# Designing a minibinder against bacterial acyl carrier protein

This site on bacterial acyl carrier protein poses a problem of mixed chemistry. A helix exposes aliphatic side chains and threonines, and glutamates and aspartates lie around them. Burying nonpolar surface is generally favorable, but taking water away from the neighboring carboxylates has a cost.

Target sequence: MSDDVFAAVARLLREELDLAGELRPEMRLVEDLELDSIRLLTLATAVEDRFFICLDEADEEAIVTLGDLVAVIAARRGGRDGE

Starting minibinder, 68 residues: SMRLYMQLLRILQDLVASAPFQAMSPAERRAELEDWLRRSAELARKRAGADAPEIIRRLREEAEKALQ

The two are predicted to dock like this:
């Protein structure tokens, strides 16, 4: 797990979505963090803007936990250098 | 941006088609859509910059159609 990415995502969750409490990689975005569709979209757009990446619909459906989201971000932020 | 509009429109369409929404009274449907529009406008202003007014206008038009 990339600690700097996890910390940045946790900050986004607290700042953009007003989430409180402990955040752990195994937490599921919908079932555990209780994000509805607008809040999930808010998170996705905040992530794309902060990390300069693109999340497509396949990514959004495959991302179930906070750790899944962090892993996708870590893989994609280095991908700008030519794929 | 067109992508954000399409994403929000899909959420609106799913809401309108949902069983809980279909079970609402006309007054409850209007209240639900006004709350949804407020939340969507907030996101659009944050993420879409100069495009936000047009996105908000188009979503309001779609929500009003759903109330008819």
């Amino acid at each position: 797990m990339s600690d700097d990415v996890f910390a940045a995502v946790a900050r986004l969750l607290r700042e953009e979505l007003d989430l409180a409490g402990e955040l752990r990689p195994e937490m599921r975005l919908v079932e555990d963090l209780e994000l509805d569709s607008i809040r999930l979209l808010t998170l996705a757009t905040a992530v794309e803007d902060r990390f300069f990446i693109c999340l497509d619909e396949a990514d959004e459906e495959a991302i179930v936990t906070l750790g899944d989201l962090v892993a996708v971000i870590a893989a994609r932020r280095g991908g700008r250098d030519g794929e | 941006s067109m992508r954000l509009y399409m994403q929000l429109l899909r959420i609106l369409q799913d809401l309108v088609a949902s069983a809980p929404f279909q079970a609402m009274s006309p007054a409850e449907r209007r209240a639900e859509l006004e709350d949804w529009l407020r939340r969507s406008a907030e996101l659009a202003r944050k993420r879409a910059g100069a495009d936000a007014p047009e996105i908000i206008r188009r979503l309001r038009e779609e929500a009003e159609k759903a109330l008819q």

The structures and outcomes here are all computed, with no assay or other measurement behind them.

In the starting model, binder helix 1 sets L4, Q7, L8 and I11 against target L41, while its R3 pairs with target E48. On binder helix 3, W36 and R39 meet target I38, and L43 meets target L41 and T42. Binder R39 also pairs with target D36, K46 with target E16, and R47 with target E16 and D49.

All changes are in the binder. Each mutant is made from, and compared with, the reference, meaning the best design so far.

## 1. R39→D + R47→K

The R39→D + R47→K mutant is dropped: it is predicted to bind the target far worse than the starting design. It has no reliable placement on the target, so only the old contacts can be read. Aspartate puts a negative charge where R39 pairs with target D36, which probably causes repulsion. Lysine keeps the charge of R47 but lacks the broad guanidinium group suited to linking target E16, D49 and T45. Either change could be responsible.

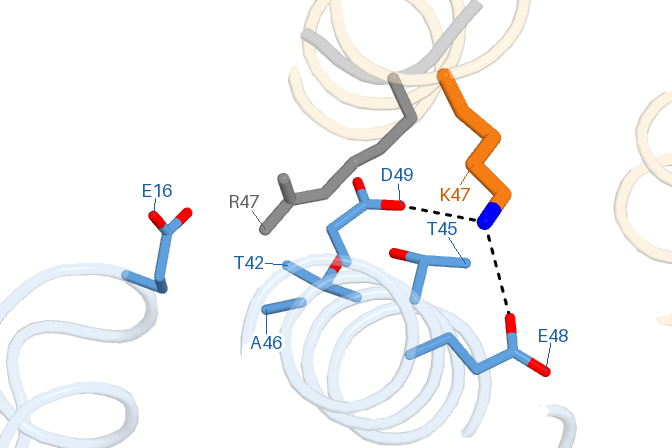
R47→K beside target E16, T45 and D49, with the old side chain gray, the new one orange and target residues blue. Only one of the repeated predictions is pictured each time, with dashes for its possible hydrogen bonds; some don't hold up in repeat predictions, and the text doesn't count them.

## 2. L8→N + L43→V

What L8→N + L43→V produces is much weaker predicted binding, and the reference stays. L8 and L43 converge on target L41 from different helices, with L43 also covering target T42. Asparagine brings a polar amide to this nonpolar contact, and valine has a shorter reach than leucine. Both plausibly loosen the fit, although the mutant's complex is too uncertain to show how.

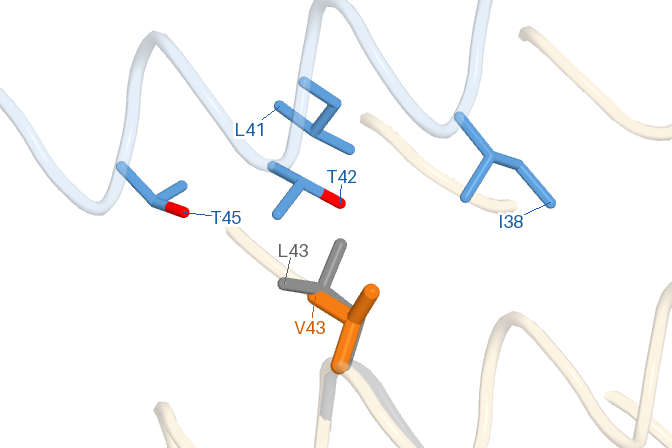
L43→V near target L41 and T42, with the mutant laid onto the reference's pose.

## 3. A23→S + W36→L

The A23→S + W36→L pair helps predicted binding, and both changes enter the reference. Position 23, on helix 2, makes no lasting target contact before or after. At position 36, leucine rests against target I38 just as tryptophan does. A smaller aliphatic side chain may fit there more comfortably, but the unchanged contacts do not explain the gain or assign it to either change.

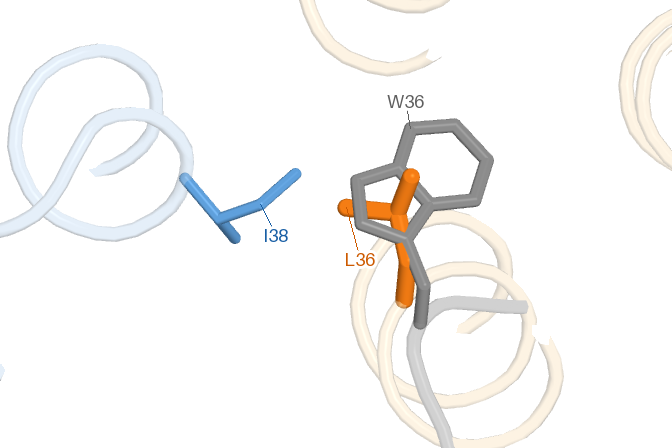
W36→L next to target I38.

## 4. M2→N + A19→E

Following M2→N + A19→E, modelled binding is enhanced, and this mutant becomes the reference. Neither position 2 on helix 1 nor position 19 on helix 2 steadily touches the target in either design, so contacts offer no explanation. Both new side chains are more polar, and any benefit is presumably indirect.

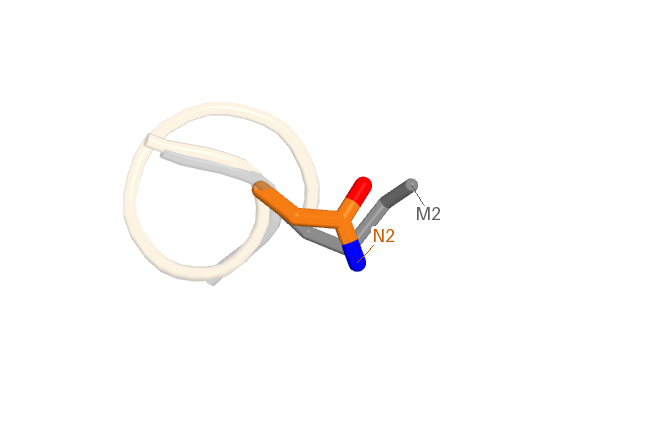
M2→N, with no target residue near enough to be drawn.

## 5. R3→L + L43→A

The R3→L + L43→A mutant is discarded, as it is expected to bind far worse. In the reference, R3 forms a salt bridge with target E48 and a hydrogen bond to the backbone of target L55. A leucine side chain can do neither. Alanine also removes most of the surface that L43 lays over target L41 and T42. No dependable complex emerges, and the polar and nonpolar losses cannot be separated.

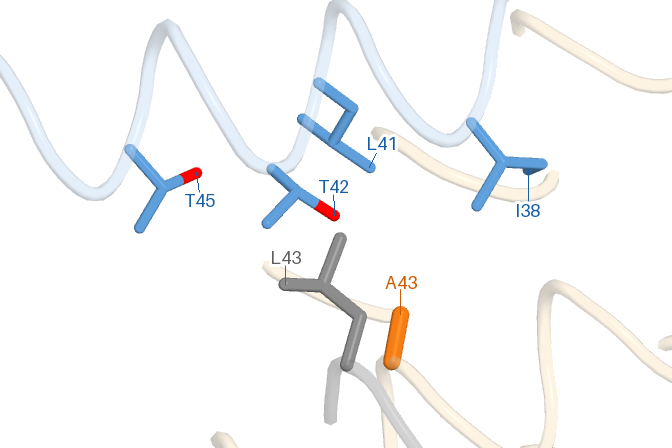
L43→A facing target I38, L41, T42 and T45.

## 6. L43→K + K46→I + R47→K

What L43→K + K46→I + R47→K yields is far weaker computed binding, so none of the changes is kept. The binder's position becomes uncertain, leaving the reference as the guide. Lysine at 43 would bring charge against target L41, while isoleucine at 46 cannot pair with target E16. R47→K may further weaken the links to target E16 and D49. Net charge is unchanged, which suggests that the placement and shape of charged groups matter.

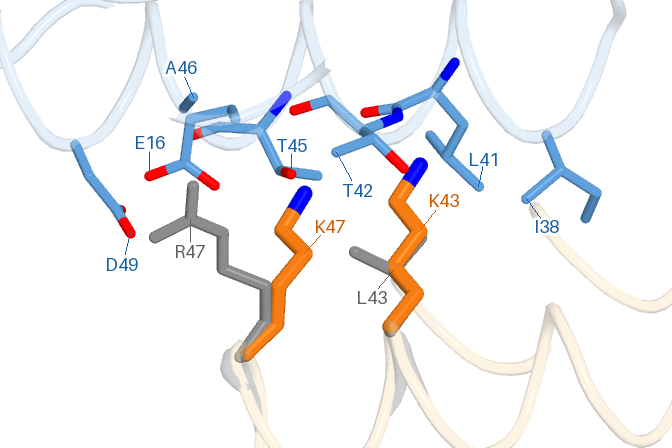
R47→K and L43→K near target E16, L41, T42 and D49, with the mutant superimposed on the reference's pose.

## 7. Q7→R + A27→E + R38→E

The Q7→R + A27→E + R38→E combination improves predicted binding and is carried forward. R7 keeps glutamine's contact with target L41 and adds salt bridges to target E48 and E60, although binder L4 eases away from target L41. Arginine suits such a boundary, since its hydrocarbon stem can lie on nonpolar surface while its tip reaches carboxylates. Positions 27 and 38 on helix 3 have no persistent target partner, making R7 the likeliest contributor, though it is not tested alone.

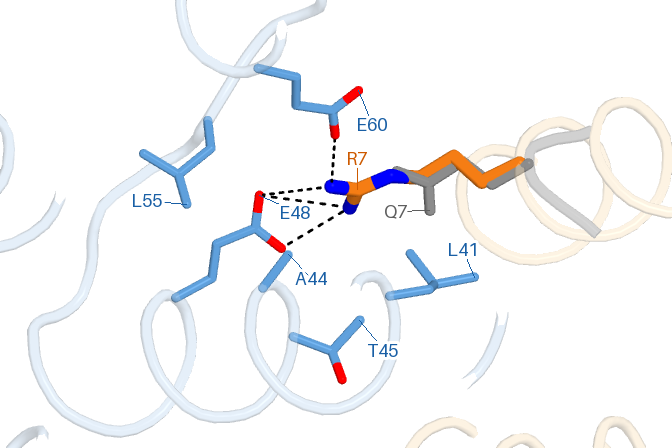
Q7→R among target L41, E48 and E60.

## 8. R39→W + S40→K

Following R39→W + S40→K, predicted binding is sharply reduced, and the reference is retained. Tryptophan might cover target I38 as binder R39 does, but it cannot replace the salt bridge to target D36. S40 only grazes target I38, and a long, charged lysine could crowd that spot. These are inferences from the reference, because the mutant settles into no convincing arrangement.

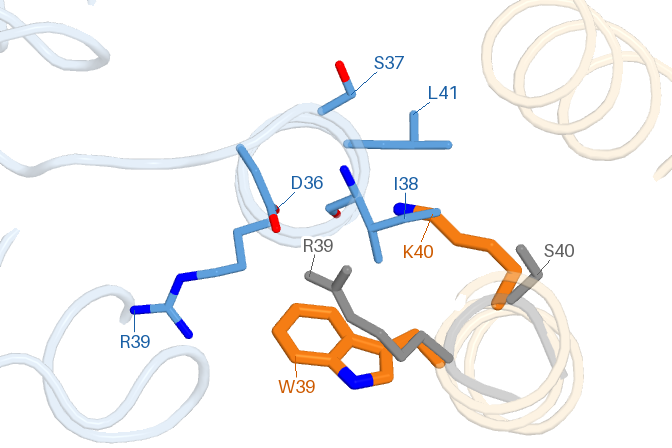
Binder R39→W and S40→K near target D36, S37 and I38, with the mutant placed in the reference's pose.

## 9. L43→I + K46→Y

The L43→I + K46→Y mutant is set aside: it binds worse in the model. I43 contacts target I38 in place of L41 and T42, and Y46 trades the salt bridge to target E16 for a hydrogen bond. Both positions still engage the target, which may be why the decline is less severe than with the earlier changes at 43. Isoleucine branches closer to the backbone than leucine, so equal size need not mean equal fit.

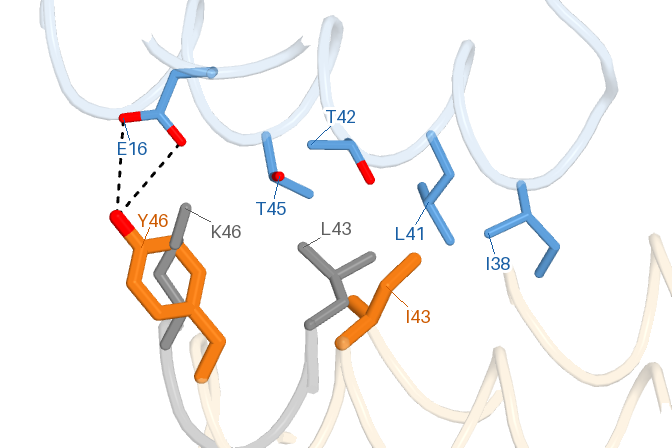
L43→I and K46→Y with target E16, I38, L41 and T42.

## 10. R10→E + L43→D + K46→E

What R10→E + L43→D + K46→E gives is much weaker modelled binding, and the mutant is rejected. In the current reference, R10 on helix 1 lies along target E57 and forms salt bridges with target E57 and E60, while K46 pairs with target E16. Glutamates would face like charges at both sites, and D43 would press a carboxylate against target L41. Repulsion and the cost of burying charge could each explain why no credible complex is found.

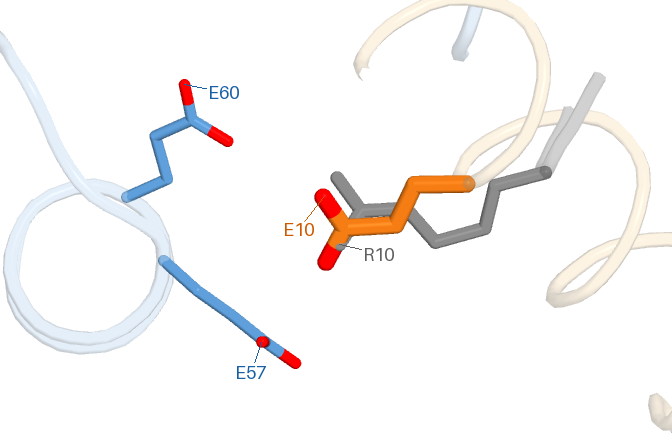
R10→E opposite target E57 and E60.

## 11. I11→R + S40→K

The I11→R + S40→K pair badly hurts predicted binding and is not adopted. I11 nestles against target S37, I38 and L41, and S40 sits at the edge of target I38. The mutant cannot be positioned with confidence, but both changes would bring long, charged side chains to largely nonpolar surface. S40→K also appears in mutant 8, so the loss cannot be pinned on position 11 alone.

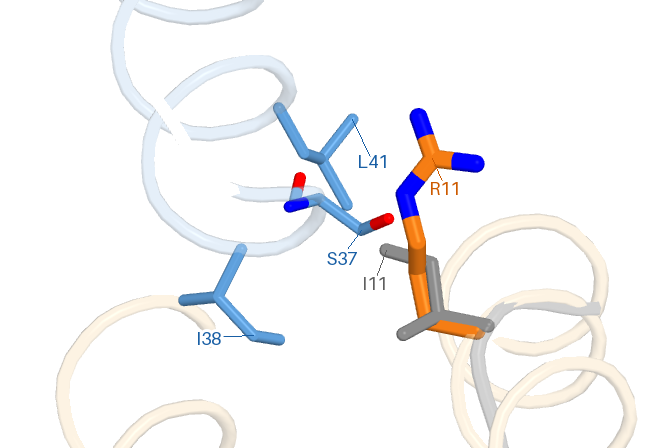
I11→R near target S37, I38 and L41, with the mutant overlaid on the reference's pose.

## 12. R7→K + L36→F + L43→S

Following R7→K + L36→F + L43→S, computed binding is greatly reduced, and the reference stands. K7 still reaches target L41 and E60 but loses target E48, and F36 maintains contact with target I38. S43 hydrogen-bonds to target T42 instead of covering it and target L41.

Elsewhere, binder L4 gains contact with target L41 and binder L8 with target I38, while K46 swaps its salt bridge to target E16 for a hydrogen bond to that residue's backbone. The new contacts apparently do not make up for the lost packing and charge pairing.

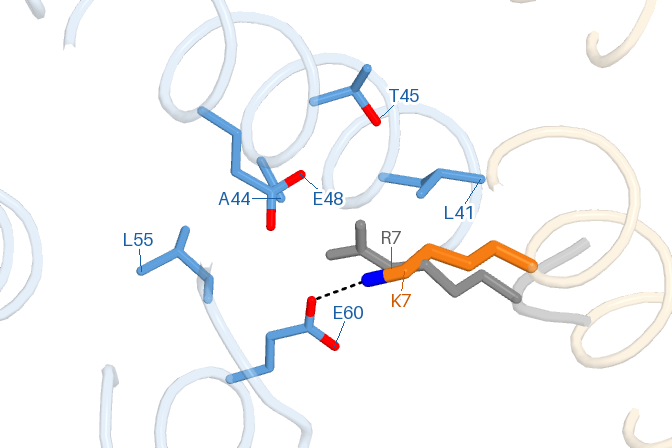
R7→K alongside target L41, E48 and E60.

## 13. L4→W + R47→Y

The L4→W + R47→Y mutant is dropped, with far worse predicted binding. W4 lies against target L41 and T45, which L4 only brushes. Y47 still touches target T45, but gives up arginine's hydrogen bond to it, the contact with target A46 and the salt bridges to target E16 and D49. Losing that network probably outweighs the added packing, though tryptophan's bulk could carry its own cost.

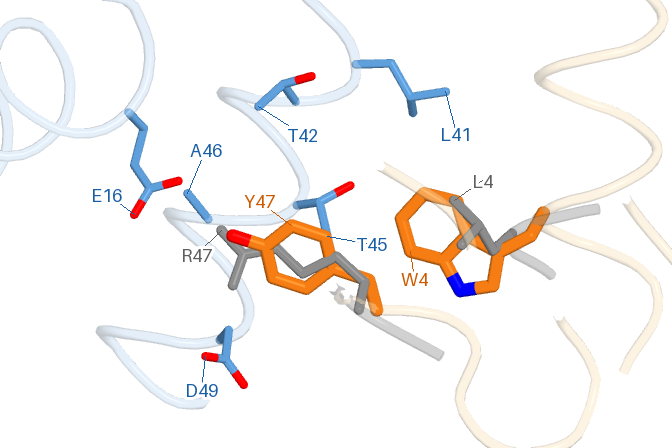
R47→Y and L4→W with target E16, L41, T45 and D49.

## 14. L43→A + K46→A

What L43→A + K46→A produces is far weaker expected binding, so neither change is retained. A43 only skims target I38 and T42, and A46 no longer reaches target E16. Binder R47 also loses its hydrogen bond to target T45, while binder L4 regains contact with target L41. Alanine adds neither bulk nor charge and favors helices, so the result points to missing interactions as the cause.

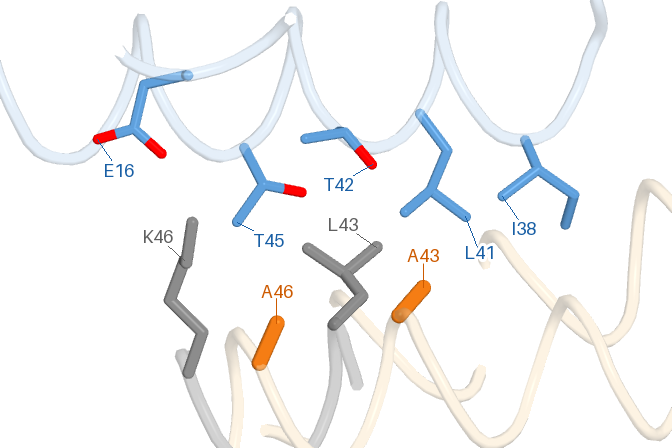
L43→A and K46→A across from target E16, I38, L41 and T42.

## 15. R10→W + L43→Q + K46→A

The R10→W + L43→Q + K46→A combination severely hurts modelled binding and is left behind. It removes the positive charges that meet target E57, E60 and E16, and puts a polar amide where leucine covers target L41. With no trustworthy structure for the complex, the share due to each change is unknown.

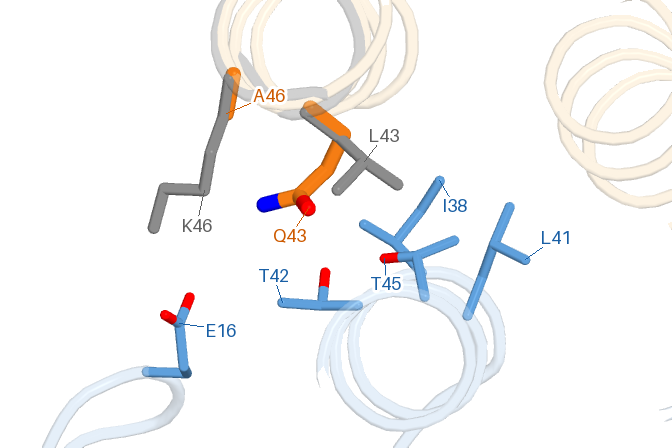
L43→Q and K46→A near target E16, L41 and T42, with the mutant mapped onto the reference's pose.

## 16. R10→W + L36→A

Following R10→W + L36→A, predicted binding is much reduced, leaving the reference in place. W10 still leans on target E57, but the salt bridges to target E57 and E60 are gone. A36 scarcely reaches target I38. If the smaller side chain helps in mutant 3, alanine may take the trimming too far, although the lost charge at position 10 could also account for the result.

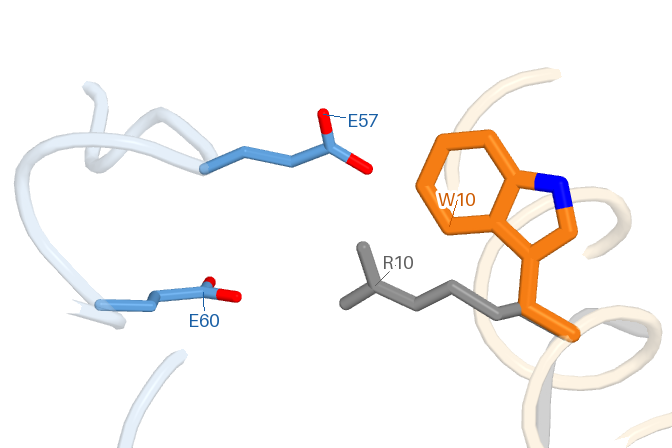
R10→W beside target E57 and E60.

## 17. L8→Y + I11→Y

The L8→Y + I11→Y mutant is rejected: it is computed to bind far worse. L8 and I11 lie about a helical turn apart and share target L41, with I11 also meeting target S37 and I38. Tyrosines bring large, rigid rings and hydroxyl groups that may not fit this close contact. The mutant's binding geometry is unresolved, so crowding remains an inference.

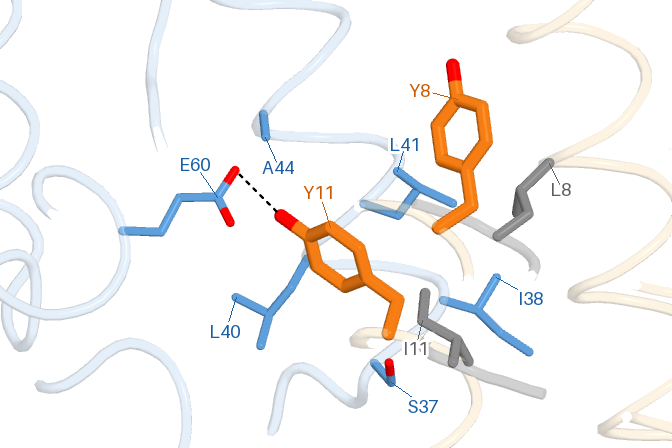
I11→Y and L8→Y around target S37, I38 and L41.

## 18. L4→V + R10→L

What L4→V + R10→L gives is much weaker predicted binding, and the reference is unchanged. V4 loses the faint contact that L4 has with target L41 and T45. L10 hardly meets target E57 and cannot form salt bridges with it or target E60. Since L4 is already marginal at the interface, losing R10 is the more likely cause, though valine's lower helix propensity may contribute.

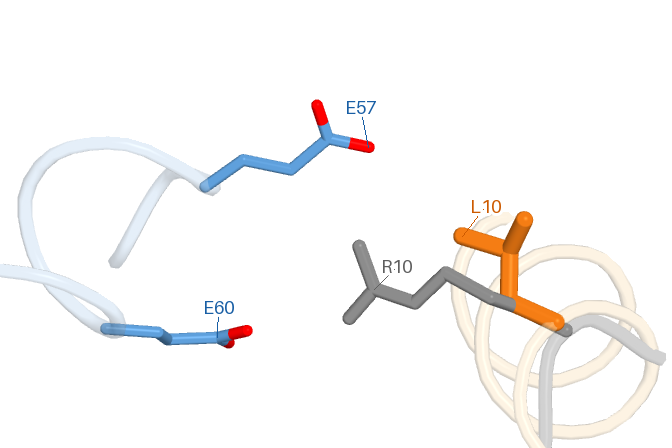
R10→L next to target E57 and E60.

## The best design

Mutant 7 is the best overall, with a confidently modelled interface and far better predicted binding than the start. It carries M2→N + Q7→R + A19→E + A23→S + A27→E + W36→L + R38→E. Of these positions, only 7 and 36 steadily contact the target.

Final sequence: SNRLYMRLLRILQDLVASEPFQSMSPEERRAELEDLLERSAELARKRAGADAPEIIRRLREEAEKALQ

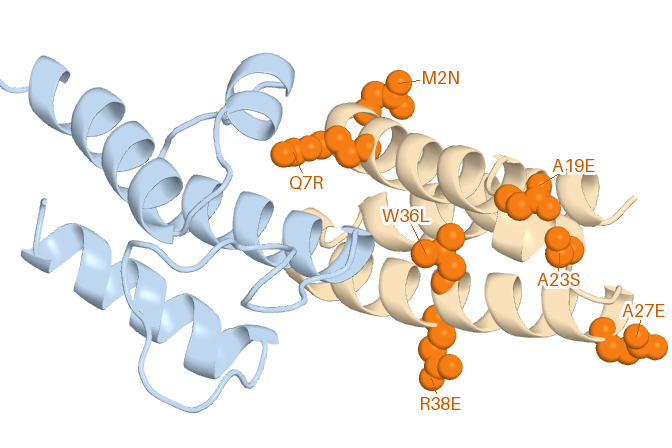
The whole final complex, with the target pale blue, the binder pale orange and side chains that differ from the start as orange spheres.

## What this target wants from a binder

The predictions favor a center of medium-sized aliphatic side chains: binder L8, I11, L36 and L43 over the patch formed by target I38, L41 and T42. Every mutant that replaces L43 fares worse, even with isoleucine. Changes always come in combination, however, so each position's preference is inferred.

Around that center, the models favor long, positive side chains matched to particular carboxylates. On helix 1, R3 meets target E48, R7 meets target E48 and E60, and R10 meets target E57 and E60. On helix 3, R39 meets target D36, K46 meets target E16, and R47 meets target E16 and D49. Arginine appears preferable to lysine at 7 and 47, where one side chain spans separate acidic groups.

For predicted binding, the things to avoid are polar, charged or very small residues in the center, tyrosines together at 8 and 11, and neutral or acidic replacements for the positive residues around the rim.